Side-chain replacements in a nanobody directed at a helix-turn-helix protein

The target was a helix-turn-helix domain-containing protein from Streptosporangiaceae, possibly a single domain of it: MATATREKTGRPLRPRMPVPDPEVQPLLTVPEMGLIFGMSRASAYKAAHSDDIPTIRVGKLIMIPTAKLRELLGLS

The starting nanobody had the sequence: DVQLVESGGGLVQPGGSLRLSCAASGDTSNINIMGWYRQAPGKQRELVATISSSGIIYYADSVKGRFTISRDNAKNTVYLQMNSLRPEDTAVYYCNAEVILSDYEPEDYWGQGTLVTVSS

Structure prediction before any mutation:
Amino acid sequence: MATATREKTGRPLRPRMPVPDPEVQPLLTVPEMGLIFGMSRASAYKAAHSDDIPTIRVGKLIMIPTAKLRELLGLS
Amino acid sequence: DVQLVESGGGLVQPGGSLRLSCAASGDTSNINIMGWYRQAPGKQRELVATISSSGIIYYADSVKGRFTISRDNAKNTVYLQMNSLRPEDTAVYYCNAEVILSDYEPEDYWGQGTLVTVSS
Repeated sequence: MATATREKTGRPLRPRMPVPDPEVQPLLTVPEMGLIFGMSRASAYKAAHSDDIPTIRVGKLIMIPTAKLRELLGLS
Repeated sequence: DVQLVESGGGLVQPGGSLRLSCAASGDTSNINIMGWYRQAPGKQRELVATISSSGIIYYADSVKGRFTISRDNAKNTVYLQMNSLRPEDTAVYYCNAEVILSDYEPEDYWGQGTLVTVSS
């Protein structure tokens, strides 16, 4: 998923649900990120494999650091 | 593999309540999202509610305010409290579990379904 700063149309991408507190949930799964942004499961995995979403690898899994996602969205 | 067993379905009058349960067993360590879908005769299966292992919840618009999903991670069990039931809620309710094993889309597992009938 592109950040609001990366969209050429000027429409921001915004979470449809609260992004969790990083101290309670430091990592998100890709399906959890999809729920938060109102994305299909397929779109969430496509976004996770792009450079637009902060990700890390944990073994074979790809996950999203919650604090970095909040930073990207300006929610600190 | 994951096995899902639903329970709690039955016949109830309009305005009544039912609580569905779904227990997961087998290789449950990689289950992330669990949820409920329903299918009425002649209609497509539709999403009712989902809940992630961390507690992130989604409801279909048709059930918001009437249904509540919850989850006991220690028991790998998901619950659906259905209040203010209407005839339109009549369907077979299926439990779903999404299992994450790689950096690609999860695998889905399904229960055999439990029938909910709302009729006077």

On the target, the site comprised helix residues P31, E32, L35, I36, R41, A42, Y45 and H49, strand residues R57, L61 and I62, and loop residues M17, Q25, T29 and K60. Numbering is sequential along each chain, rather than by an antibody scheme. All structures and binding effects described here, however plausible, were computed and not measured. In each trial a script made replacements in the nanobody, and the variant was compared with the template, the best design up to that point.

1. I57L/D108S altered a CDR2 residue that grazed target M17 and a CDR3 aspartate salt-bridged to target R41. Computed binding went down sharply, and no reliable pose was found. Serine cannot form that bridge, but the effects of the two replacements could not be separated.

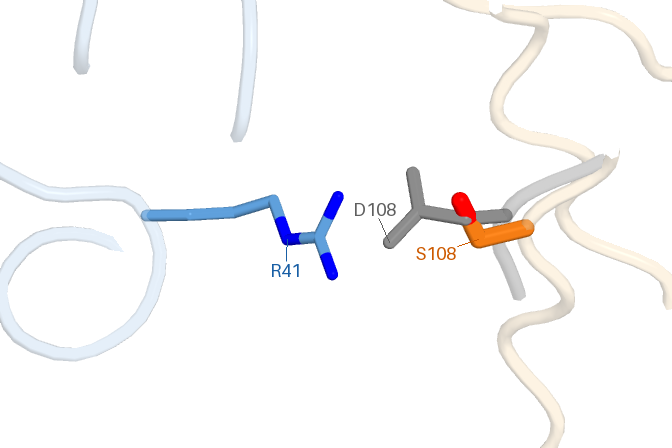
D108S, laid onto the template's pose beside target R41, with the old side chain gray, the new one orange and target residues blue. Here and below, any dashes link polar atoms that lie close in one sampled model; the text goes by what most predictions agree on, which may be fewer bonds.

2. E105Q neutralized a CDR3 glutamate that hydrogen-bonded to the backbone of target A42 and lay against A42 and Y45. The variant was a far poorer predicted binder and could not be placed with confidence. Glutamine has a similar shape and can also hydrogen-bond, so those contacts did not explain the loss.

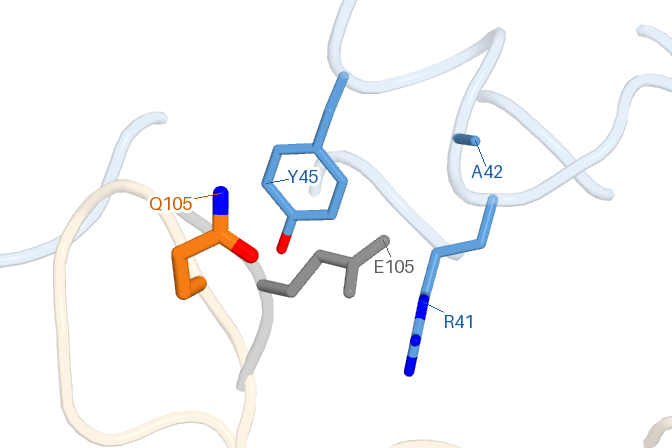
E105Q with target R41, A42 and Y45.

3. N32D/I100L changed a CDR1 asparagine hydrogen-bonded to target T29 and a CDR3 isoleucine resting on target T29 and P31. The pair outperformed in silico and became the template. Both positions kept their contacts, although the aspartate brought a like charge near target E32. Leucine may have fitted the surface better, but neither replacement was tested alone.

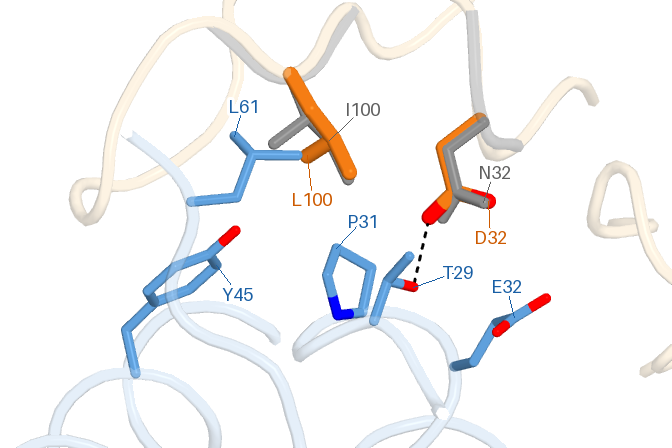
N32D/I100L with target T29, P31, E32, Y45 and L61.

4. Y104M replaced a CDR3 tyrosine in only glancing contact with target Y45. Computed binding went up, and the methionine was carried forward. It remained just as peripheral, but binder E105 exchanged its hydrogen bond to target A42 for a salt bridge with R41, and the backbone of binder P106 also bonded to R41. The benefit was therefore probably indirect, through a resettled loop.

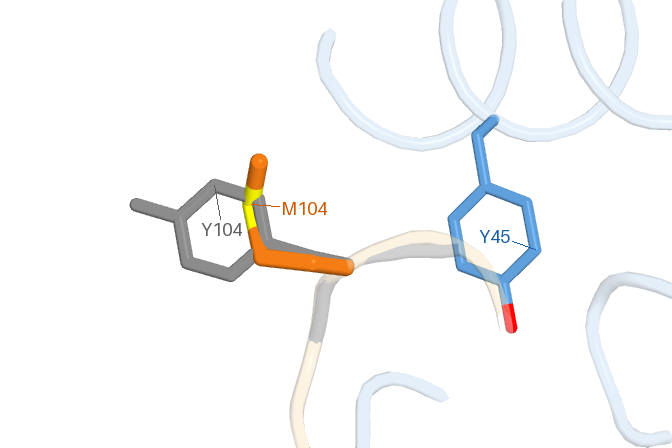
Y104M beside target Y45.

5. D32Y/S52F introduced aromatic rings at the CDR1 partner of target T29 and at a CDR2 serine hydrogen-bonded to target E32. The result was a large predicted loss, with no dependable pose. Either ring may have crowded a close polar contact, and phenylalanine has no hydroxyl to offer the carboxylate.

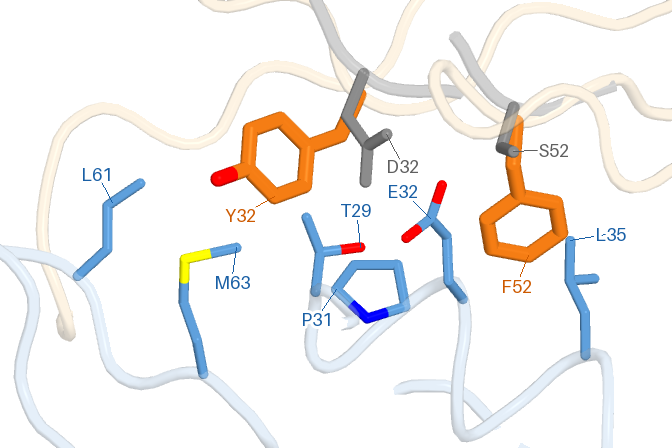
D32Y/S52F, laid onto the template's pose with target T29, P31, E32, L35, L61 and M63.

6. I56N/S102A changed a CDR2 isoleucine packed against target E32, L35 and I36, and a CDR3 serine that brushed target K60 and L61. The variant underperformed badly in silico, leaving its placement uncertain. A polar amide on a largely hydrophobic patch was the likelier cause, although the alanine could have contributed.

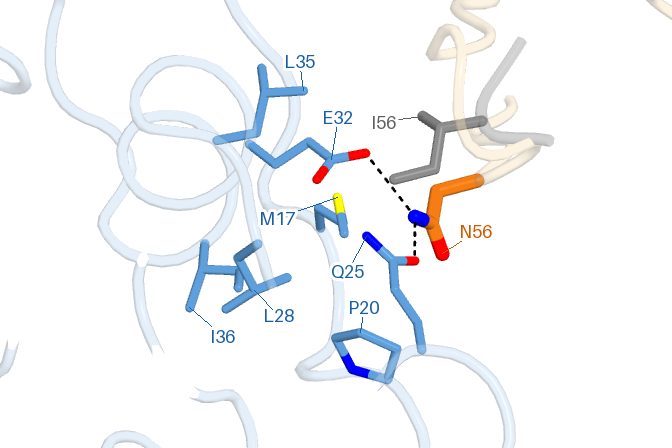
I56N with target M17, P20, Q25, L28, E32, L35 and I36.

7. S52L/S54G replaced two CDR2 serines that hydrogen-bonded to target E32, the second also to target Q25. Computed binding fell steeply, and no convincing complex emerged. Removing both hydroxyls presumably left the glutamate short of partners at the interface.

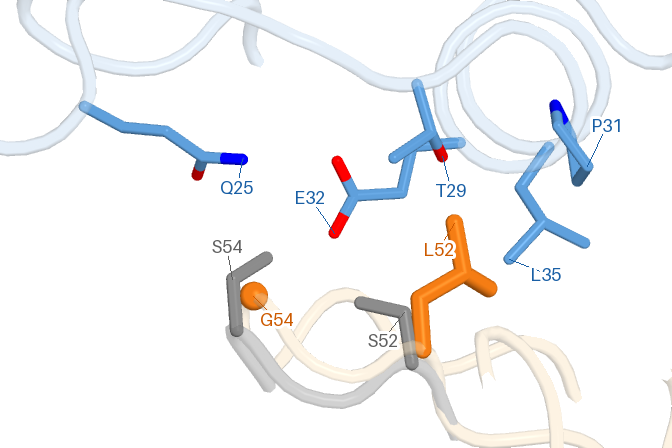
S52L/S54G, laid onto the template's pose with target Q25, T29, P31, E32 and L35.

8. S54Y/S102Q enlarged the serine bonded to target Q25 and E32 and the serine near target K60 and L61. This was a much poorer predicted binder, without a trustworthy pose. Tyrosine's hydroxyl lies probably too far from the backbone to reproduce serine's bonds, though a role for the glutamine was not excluded.

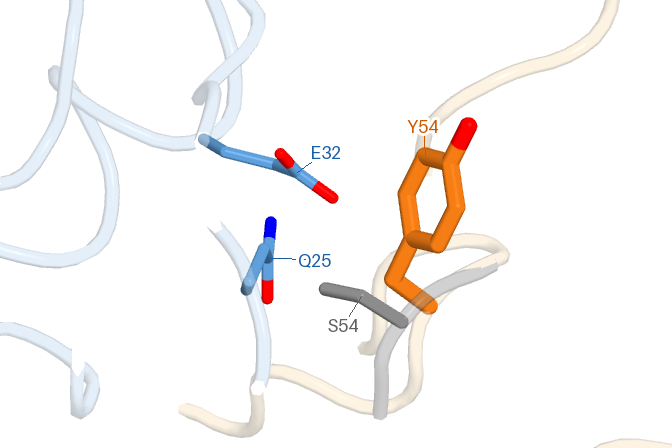
S54Y with target Q25 and E32.

9. I56L/D108L placed leucines at the CDR2 contact with target E32, L35 and I36 and at the aspartate paired with target R41. A predicted gain followed, and this design became the template. Binder L56 packed on target P20, E32 and I36, while L108 made no lasting contact, and binder E105 and P106 also let go of R41. Improved hydrophobic fit at 56 was a possible explanation. The salt bridge from 108 was evidently dispensable here, which cautions against blaming its removal alone in trial 1.

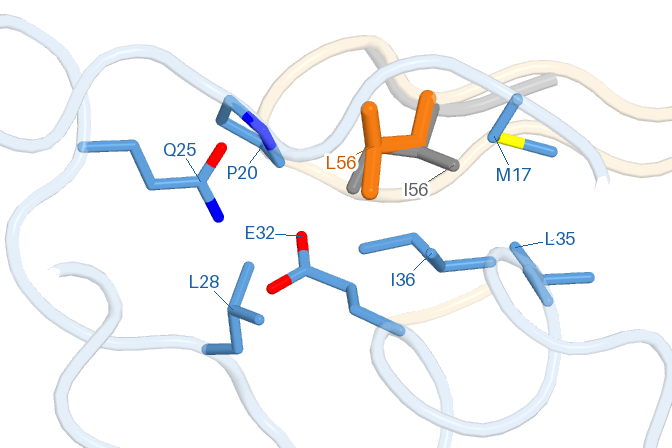
I56L with target M17, P20, Q25, L28, E32, L35 and I36.

10. L101Y replaced a CDR3 leucine at the fringe of target K60 and L61. Computed binding was essentially unchanged, and the template was retained. The tyrosine only skimmed the same residues, so its ring apparently added little buried surface.

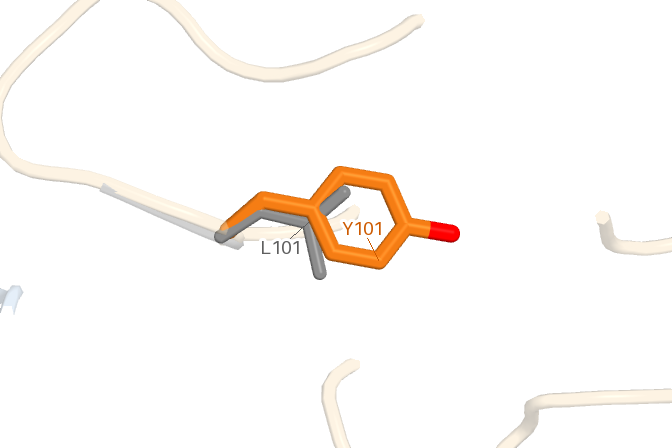
L101Y, with no target residue close enough to be drawn.

11. S29F altered a CDR1 serine that had no persistent contact with the target. The variant performed on a par with the template in silico and was not adopted. Phenylalanine likewise found no partner, suggesting that the position lay outside the interface.

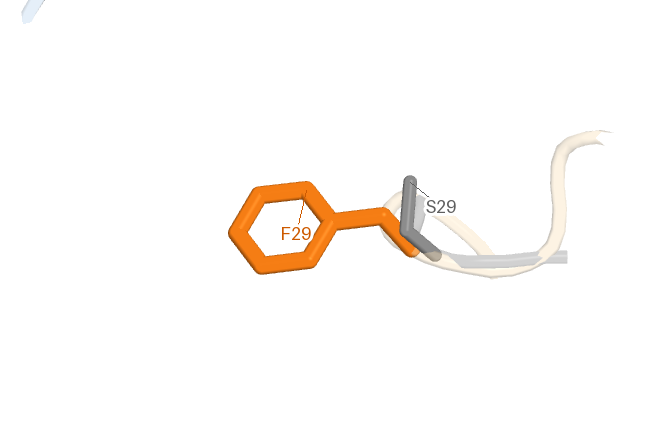
S29F, with no target residue within drawing range.

12. S52Y enlarged the CDR2 serine that packed against and hydrogen-bonded to target E32. It caused a large predicted loss, and the binder could no longer be positioned reliably. This single replacement showed that having a hydroxyl was not sufficient. Together with the phenylalanine and leucine variants, it suggested that there was room for only a small side chain.

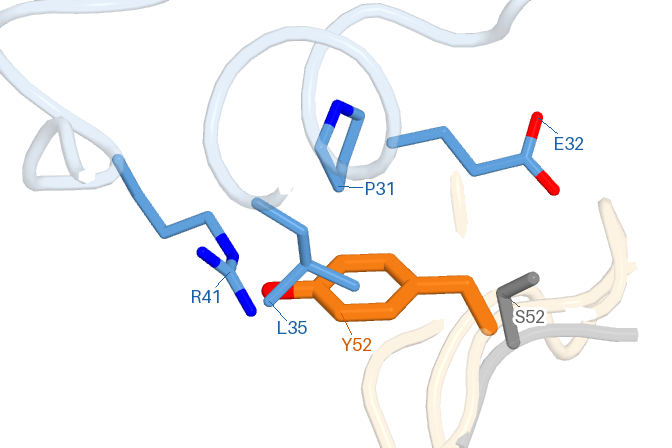
S52Y, laid onto the template's pose with target P31, E32, L35 and R41.

13. D103E/E105I changed two CDR3 acids. Binder D103 had formed a salt bridge with target R57, backbone hydrogen bonds with H49 and K60, and packing contacts with H49, R57 and I62; binder E105 had rested on target A42 and Y45. Computed binding went down. E103 kept the polar bonds but no longer packed on R57, while I105 preserved the earlier packing. The longer acid may have fitted less snugly, or the charge lost at 105 may have mattered.

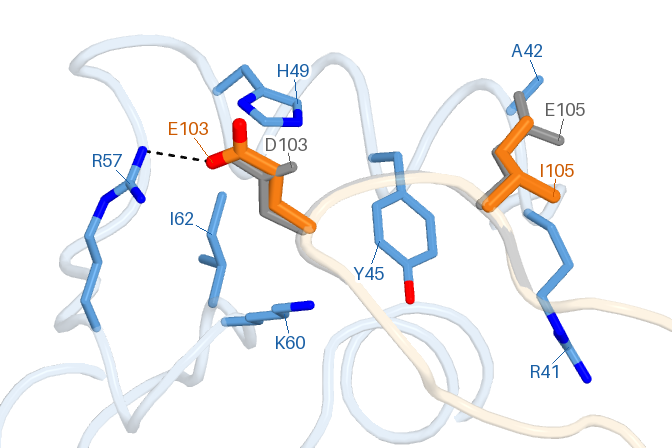
D103E/E105I with target R41, A42, Y45, H49, R57, K60 and I62.

14. I57T/E98G changed the CDR2 residue grazing target M17 and a CDR3 glutamate that packed on and salt-bridged to target R41. The variant underperformed severely in silico and yielded no credible pose. Glycine removed the template's remaining salt bridge to R41 and may have loosened the loop, although the threonine's share was unknown.

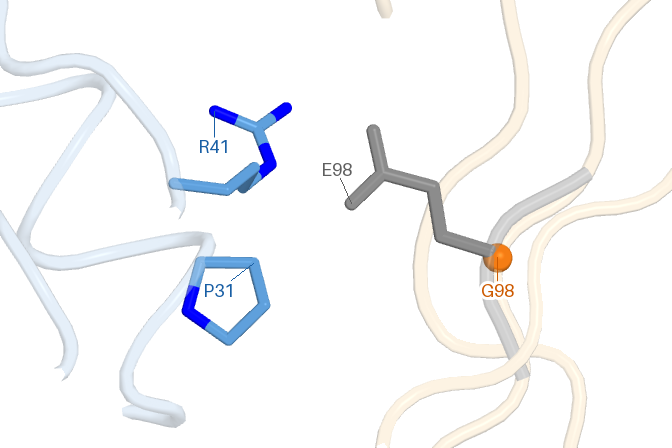
E98G, laid onto the template's pose with target P31 and R41.

15. S54D/E98H replaced the serine bonded to target Q25 and E32 and the glutamate paired with target R41. Computed binding dropped heavily, with no well-defined complex. Both changes were plausibly harmful, since aspartate would face the like charge of E32 and histidine offers R41 no negative charge.

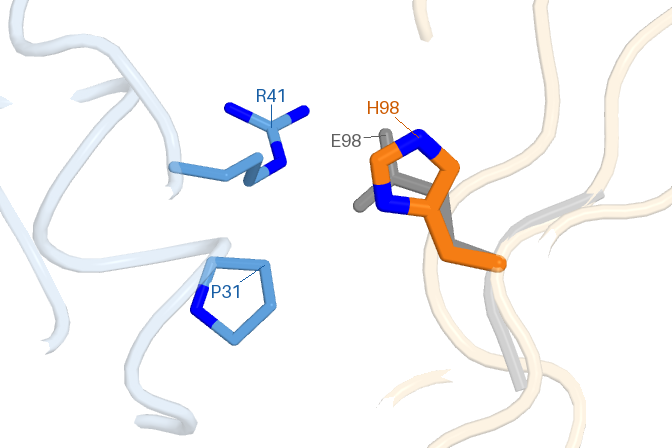
E98H, laid onto the template's pose with target P31 and R41.

16. I33F/L108Q altered a CDR1 isoleucine lying on target P31 and L35, and the CDR3 leucine that lacked a stable contact. The variant was a better predicted binder and took over as the template. Binder F33 retained both contacts and extended to target E32 and R41, while binder Y58 gained packing on L35 and binder E105 on R41. Because Q108 stayed unengaged, the ring's broader coverage was the likelier source of the gain, though it was not isolated.

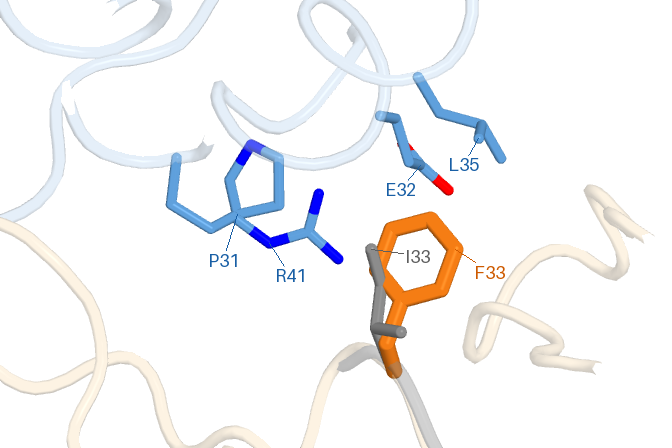
I33F with target P31, E32, L35 and R41.

17. D32E/D103V lengthened the CDR1 acid bonded to target T29 and replaced the CDR3 acid engaging target H49, R57, K60 and I62. The predicted loss was large. Position 32 kept its contacts, but V103 lost the salt bridge to R57 and all contact with H49, retaining packing on R57 and I62 and the backbone bond to K60. Binder E105 also left R41. New packing by binder T50 on target L35 and binder Y58 on target M17 did not compensate, and the valine was the probable cause.

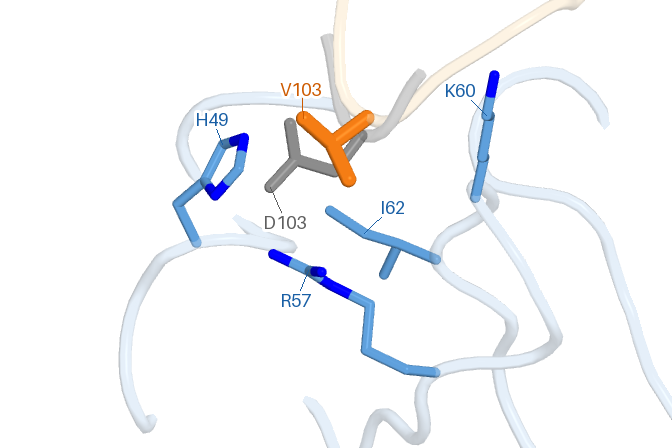
D103V with target H49, R57, K60 and I62.

18. I57M/S102T changed two marginal residues, one in CDR2 near target M17 and L35 and one in CDR3 near target K60 and L61. Computed binding stayed about level, so the template stood. Both contacts remained faint, which probably explains the tolerance.

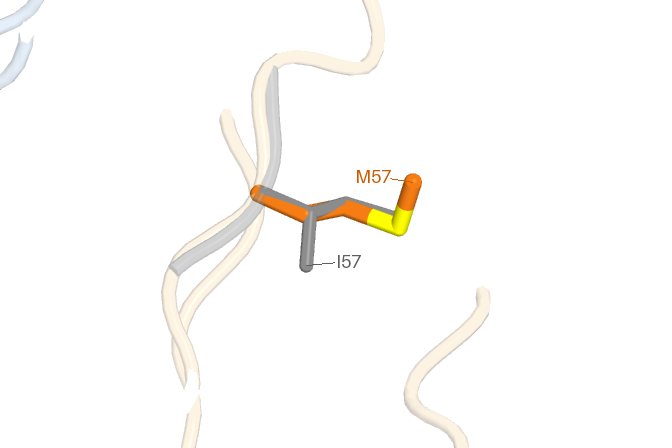
I57M, with no target residue near enough to be drawn.

The best design overall came from trial 16 and carried N32D/I33F/I56L/I100L/Y104M/D108Q. It was a far better predicted binder than the starting nanobody, with a confidently modelled interface.

Its sequence was: DVQLVESGGGLVQPGGSLRLSCAASGDTSNIDFMGWYRQAPGKQRELVATISSSGLIYYADSVKGRFTISRDNAKNTVYLQMNSLRPEDTAVYYCNAEVLLSDMEPEQYWGQGTLVTVSS

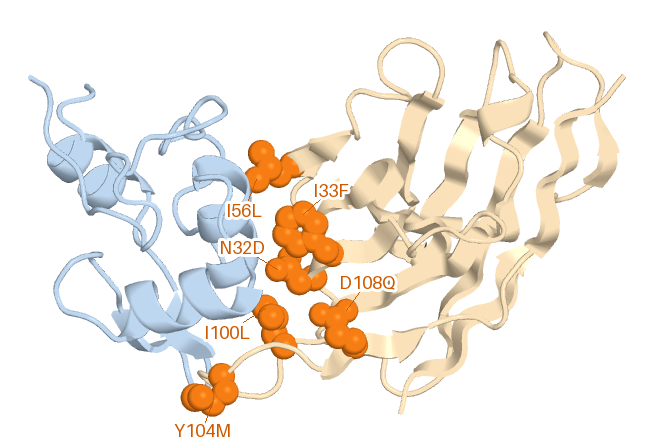
The final complex, with the target pale blue, the binder pale orange and side chains differing from the start as orange spheres.

Against this target, the predictions favored hydrophobic packing supported by precisely placed polar groups. The preferred design had phenylalanine at binder position 33 over target P31 and L35, leucine at 56 against target M17, L35 and I36, and leucine at 100 on target T29, P31 and L61, with binder Y58 and P106 adding further packing. Small serines at 52 and 54 served target E32 and Q25, and aspartate at 32 bonded to target T29. Glutamate at 98 and aspartate at 103 paired with target R41 and R57, respectively, while glutamate at 105 lay across R41, A42 and Y45. Methionine was favored over tyrosine at 104, whereas 29, 101 and 108 appeared more permissive. Although much of the evidence came from paired replacements, the predictions argued against bulk at 52, loss of serine at 54, a polar residue at 56, and removal of the negative charge at 98, 103 or 105.